Designing a nanobody against argininosuccinate lyase from Acetobacteraceae

A surface that mixes exposed nonpolar groups with charged side chains asks a binder to cover the former without stranding the latter away from water. The site on this target, an Acetobacteraceae protein listed as argininosuccinate lyase, posed that problem. It lay mostly across β-strands, where a phenylalanine, a valine and small residues sat among several arginines and a glutamate.

The target sequence was: MRRRRLAILATAMLLSPLAAGGAQAQSRLDFSLANSTGYEINEVYVSPTSADAWGSDVLGQDTLPAGRATGIRFNPAASTCRWDMKVVYADGDTSEWRNLDLCRISRITLFWNRQAGTTRAVTE

The starting nanobody (VHH) sequence was: EVQLVESGGGLVQTGGSLRLSCTASGSILSLFLMGWYRQVPGTQYELVAGILSSGTTVYEDSVKGRFTISRDNAKNTLYLQMNSLKPEDTGMYYCAGMDEESGEMSWGQGTQVTVSS

Structures and binding effects alike were computed with a model, and none was measured. Residues were numbered sequentially along each chain, without an antibody numbering scheme.

In the starting complex, the binder's CDR1 and CDR2 lay against the target's Ala34, Arg107, Phe111, Arg120, Val122 and Glu124. CDR3 made backbone hydrogen bonds with the target's Gly67 and Ala69, and framework glutamates paired with its Arg114. A script chose the mutations, and each variant was compared with the working design, the best one up to that point.

The first variant, L33F/Y59N/E104V, was predicted to be neutral and was not kept. In CDR1, Phe33 preserved the contact of Leu33 with the target's Phe111 and also reached its Ser36. In CDR2, Tyr59 had grazed the target's Arg120, whereas Asn59 grazed its Asn113. In CDR3, Val104 still leaned on the target's Arg68 but gave up the salt bridge that Glu104 had made. Elsewhere, the binder's Glu60 traded its salt bridge with Arg114 for a hydrogen bond to that residue's backbone. Gains and losses may have cancelled, or each may have mattered little.

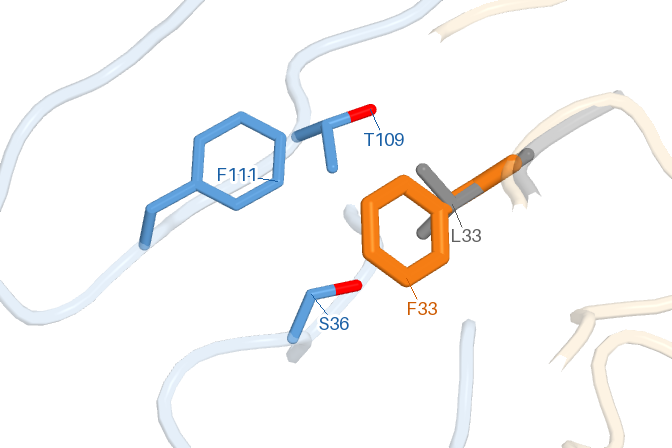
L33F is shown near the target's Ser36, Thr109 and Phe111, with the old side chain gray, the new one orange and target residues blue. Throughout, dashed lines are the polar contacts of just the one model drawn; the description keeps to bonds found in a majority of the models.

V58W/M105Y scored far below the working design, and the model could not place the binder reliably. Val58 in CDR2 had rested against the target's Phe111 and Arg120, while Met105 in CDR3 had lain along its Gly67, joined by a backbone hydrogen bond. Large aromatic rings may have crowded these spots, although the two mutations could not be judged separately.

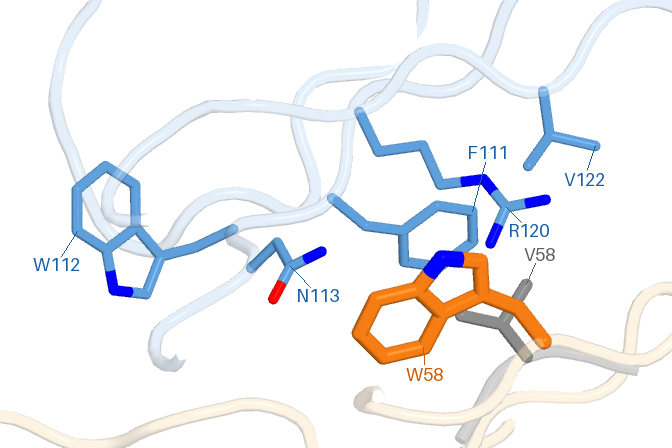
V58W is shown with the target's Phe111, Asn113, Arg120 and Val122.

With E100R, predicted binding was greatly reduced. Glu100 in CDR3 had only brushed the target's Arg107, but the replacement brought a positive charge close to it. Repulsion between the two arginines was the likely cause.

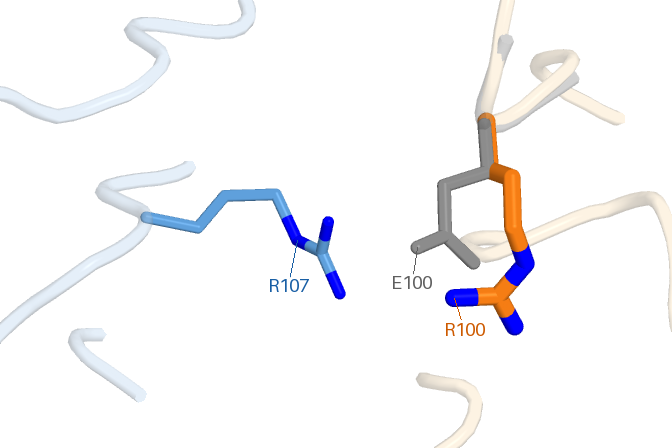
E100R is shown beside the target's Arg107, with the old binder laid onto the new pose.

E100S, at the same position, left predicted binding essentially unchanged and was not adopted. Serine made the same marginal contact with the target's Arg107 as glutamate had. The two results suggested that avoiding a positive charge here mattered more than supplying a negative one.

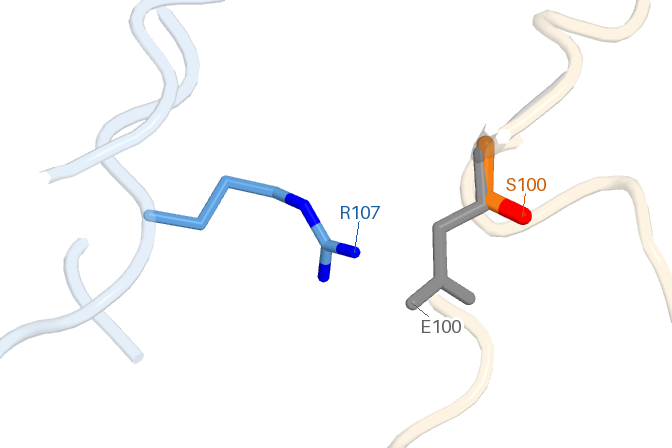
E100S is shown beside the target's Arg107.

L33K was predicted to be strongly deleterious, and no dependable binding arrangement emerged. Leu33 had covered part of the target's Phe111. Lysine would have put a charged amine, which is costly to remove from water, at a nonpolar contact where leucine and phenylalanine had both been accepted.

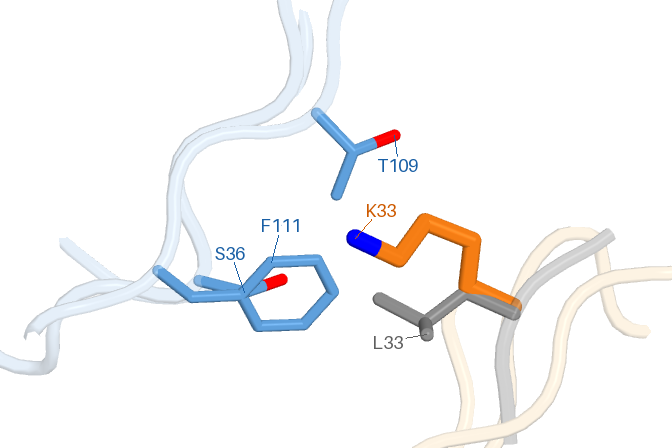
L33K is shown near the target's Ser36, Thr109 and Phe111, with the variant laid onto the earlier design's pose.

For L52R, the modelled interface deteriorated sharply, leaving the binder's position uncertain. Leu52 in CDR2 had sat against the target's Val122 and Glu124. Although arginine could in principle pair with that glutamate, its length and charge probably suited this close contact poorly.

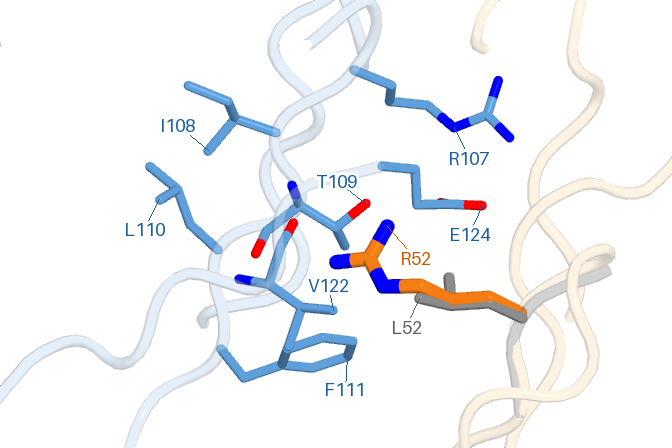
L52R is shown near the target's Thr109, Phe111, Val122 and Glu124, with the variant laid onto the earlier design's pose.

F32Y/S102W was expected to reduce affinity substantially. Tyr32 in CDR1 touched the target's Ala34 and Arg107, just as Phe32 had. In CDR3, Ser102 had lacked a steady partner, and Trp102 only skimmed the target's Arg4. New contacts even appeared elsewhere, including a hydrogen bond from the binder's Ser53 to Arg107, so the contacts did not explain the decline.

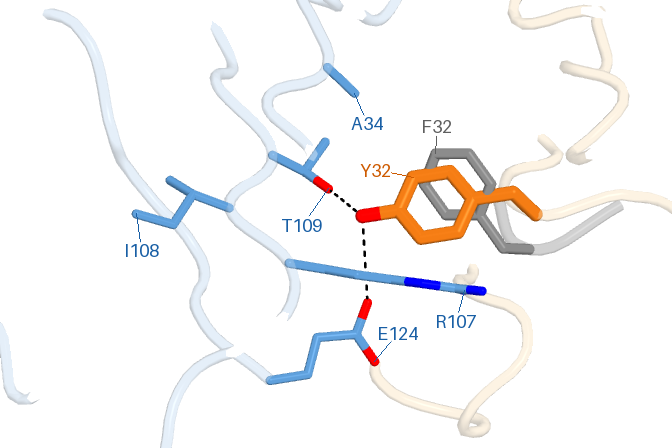
F32Y is shown with the target's Ala34, Arg107, Thr109 and Glu124.

L52N/S53G/G103K scored well below the working design and gave no trustworthy complex. Asparagine put a polar amide where Leu52 had met the target's Val122 and Glu124, and glycine may have loosened CDR2 where Ser53 had lightly touched its Arg107. Lysine added a long side chain in CDR3, where Gly103 had shared a backbone hydrogen bond with the target's Ala69. Any of these could have contributed.

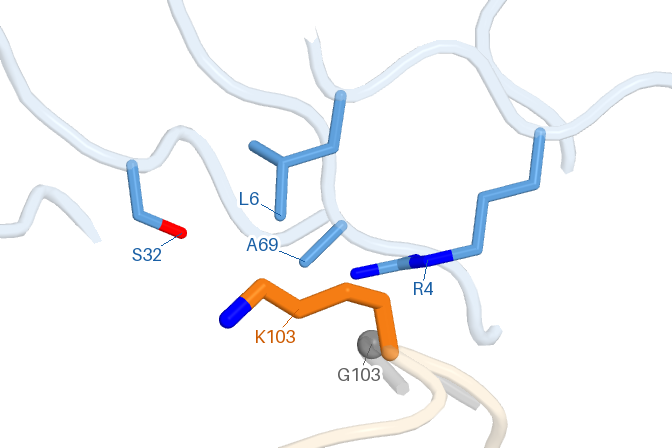
G103K is shown near the target's Arg4, Leu6, Ser32 and Ala69, with the variant laid onto the earlier design's pose.

L52P/S102Y caused a large drop in predicted binding, again without a well-defined placement. Proline restricts the backbone and lacks an amide hydrogen, so it may have distorted the part of CDR2 that had held Leu52 against the target's Val122 and Glu124. Ser102 had no steady contact to lose, but an effect of the bulky tyrosine could not be excluded.

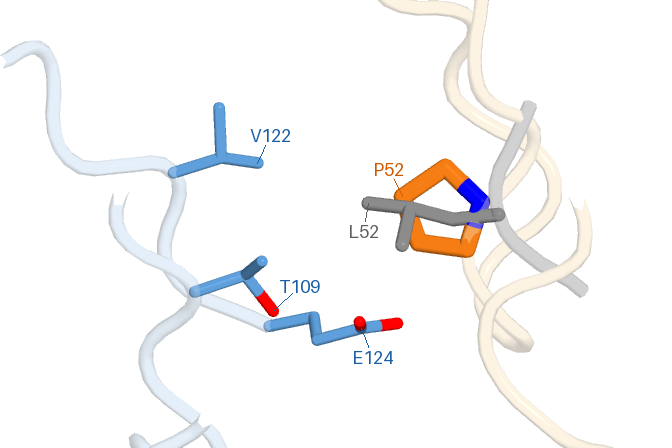
L52P is shown with the target's Thr109, Val122 and Glu124.

L52V/E104R was predicted to be beneficial and became the working design. Val52 kept the contacts of leucine with the target's Val122 and Glu124. Arg104 stayed against the target's Arg68, despite losing the salt bridge and carrying the same charge. The binder's Glu60 also lost its salt bridge with Arg114, but its Leu33 reached the target's Thr109, its Tyr37 hydrogen-bonded to Ser36, and its Ser53 backbone bonded to Glu124. The shorter valine may have let the surfaces settle closer, though this variant alone could not assign the credit.

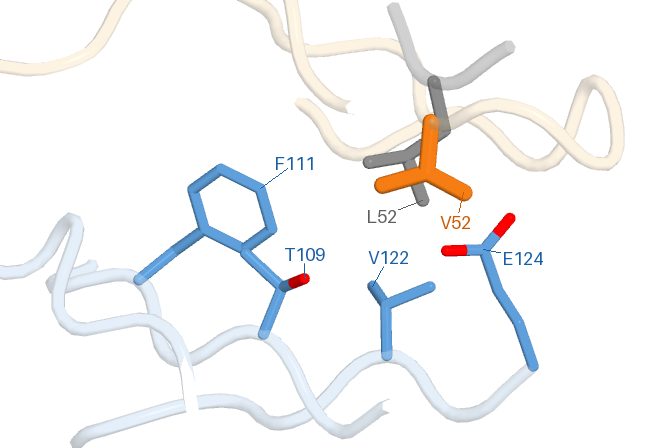
L52V is shown with the target's Thr109, Phe111, Val122 and Glu124.

Adding S102H improved predicted binding further, and the mutation was carried forward. In the working design, Ser102 had come into slight contact with the target's Arg68, and histidine did no more than that. The gain belonged to this single mutation, but the contacts offered no reason for it.

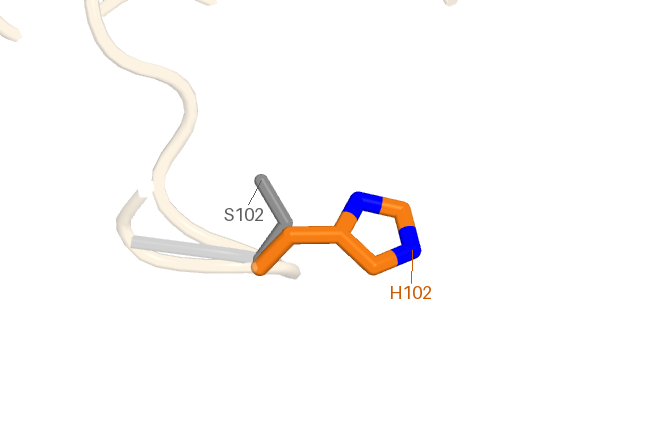
S102H is shown, with no target residue close enough to be drawn.

L31F scored about level with the working design and was set aside. Neither leucine nor phenylalanine at this CDR1 position held a steady contact with the target, so the larger ring apparently had nothing to cover.

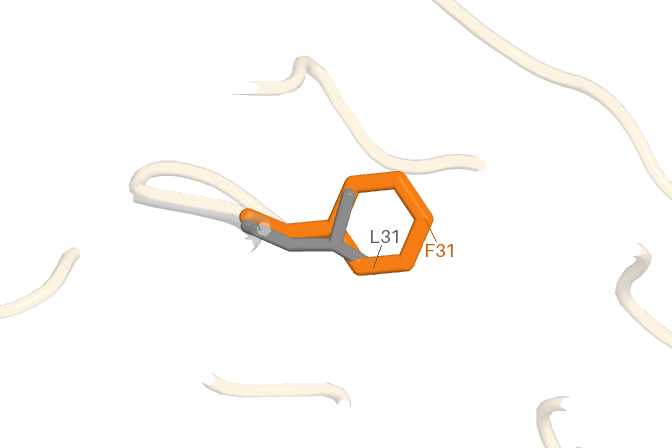
L31F is shown, with no target residue near enough to appear.

The reversion V52L was expected to reduce affinity, and valine stayed. Leucine still touched the target's Val122 and Glu124, but the surrounding contacts suffered. The binder's Leu33 left the target's Thr109, its Ser54 lost a backbone hydrogen bond to Glu124, and its Thr56 no longer rested on Val122. This isolated a preference for valine and supported the idea that leucine's extra carbon held neighbouring residues off the target.

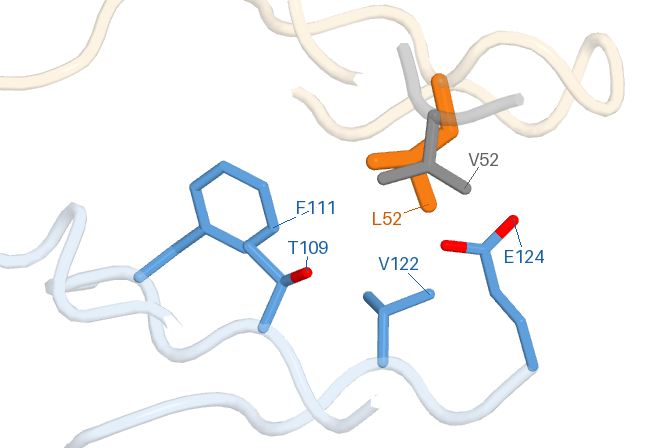
V52L is shown with the target's Thr109, Phe111, Val122 and Glu124.

With T56S/V58E/G103R, the modelled interface improved, and all three mutations entered the working design. In CDR2, Ser56 retained only a trace of threonine's contact with the target's Val122. Glu58 lay against the target's Phe111, as valine had, and added packing and a salt bridge with its Arg120. In CDR3, Arg103 preserved glycine's backbone hydrogen bonds with the target's Arg68 and Ala69 while adding packing against Ala69. Glutamate plausibly suited its spot by offering methylene groups to the ring and a carboxylate to the arginine, but neither it nor Arg103 was tested alone.

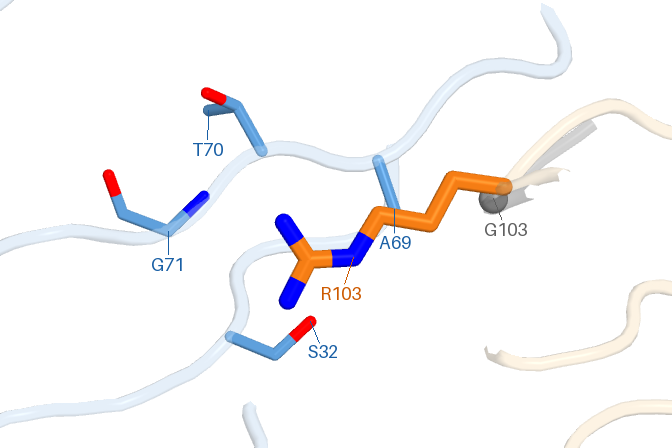
G103R is shown with the target's Ser32, Ala69, Thr70 and Gly71.

L33Y/G50R/V52I scored far below the working design. The binder adopted a different pose, in which Tyr33 only grazed the target's Phe111, whereas Leu33 had covered both Thr109 and Phe111. In CDR2, Gly50 had just reached Phe111, and Arg50 instead formed a salt bridge with the target's Glu124. Ile52 had no steady contact in place of valine's hold on Val122 and Glu124. The combined bulk probably displaced the binder, and the new ion pair did not compensate.

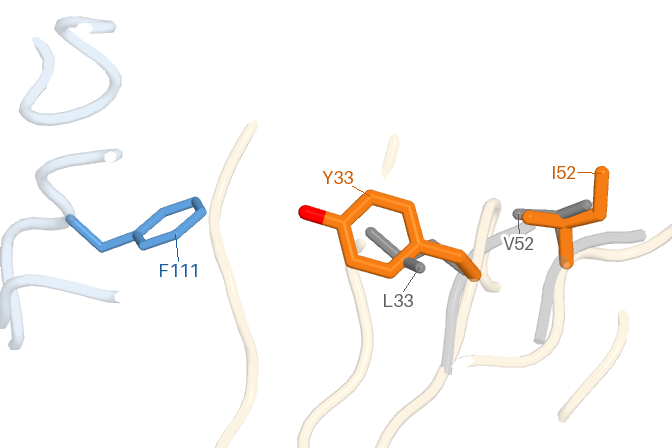
L33Y and V52I are shown with the target's Phe111, with the old binder laid onto the new pose.

The reversion S56T was predicted to be neutral, so serine remained. Threonine restored the fuller contact with the target's Val122 without evident benefit. This suggested that the earlier gain from T56S/V58E/G103R had come from V58E, G103R or both.

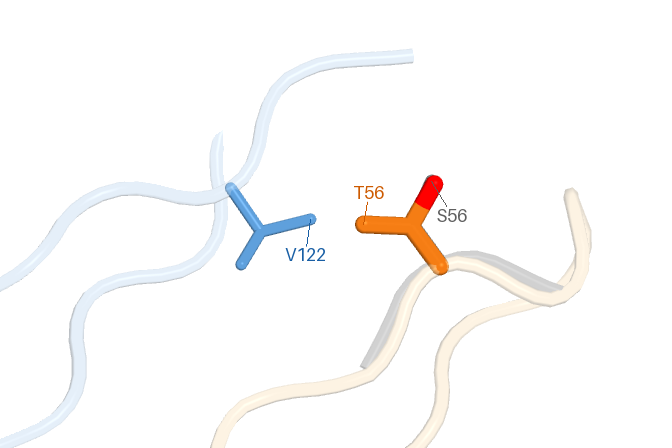
S56T is shown beside the target's Val122.

The best design overall carried L52V/T56S/V58E/S102H/G103R/E104R. It scored far above the starting nanobody, and its interface was predicted with confidence.

Its sequence was: EVQLVESGGGLVQTGGSLRLSCTASGSILSLFLMGWYRQVPGTQYELVAGIVSSGSTEYEDSVKGRFTISRDNAKNTLYLQMNSLKPEDTGMYYCAGMDEEHRRMSWGQGTQVTVSS

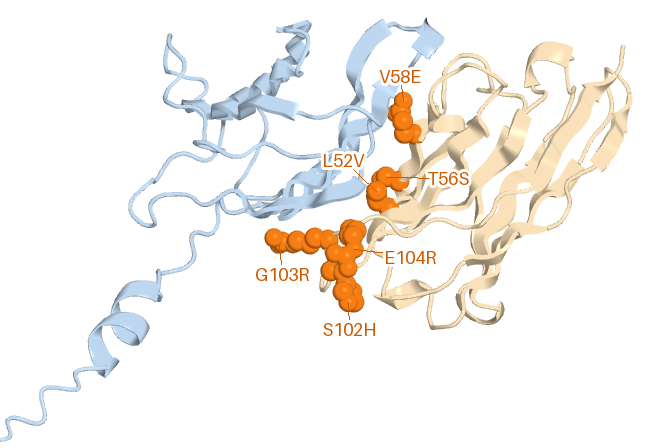
The whole final complex is shown with the target pale blue, the binder pale orange and the side chains that differ from the start as orange spheres.

Taken together, the predictions favored a close, largely nonpolar fit over the target's Thr109, Phe111 and Val122. Binder position 33 suited leucine, and accepted phenylalanine in one combination, while position 52 preferred the compact valine to leucine. The binder's Phe32 covered the target's Ala34 and Arg107, its framework Leu47 also met Phe111, and its Ser53 and Ser54 backbones bonded to Glu124.

Around this core, the favored design set acidic side chains against the target's arginines: Glu58 and Asp61 with Arg120, Glu46 with Arg114, and Glu100 with Arg107, although serine had served equally at position 100 in the starting design. CDR3 held the target's Gly67 to Ala69 through the backbones of Arg103 and Met105 and through packing by Met98, Arg103 and Arg104. Charge matching was not a universal requirement, since Arg104 was tolerated beside the target's Arg68. Histidine was preferred to serine at binder position 102 for reasons the contacts did not reveal, whereas the swaps tried at positions 31 and 56 mattered little.

The predictions most clearly disfavored lysine at binder position 33 and arginine at 52 or 100. Variants with asparagine, proline or isoleucine at 52, arginine at 50, tryptophan at 58 or 102, or tyrosine at 32, 33, 102 or 105 also fared much worse, but only in combinations, so those substitutions remained suspects whose individual effects were unknown.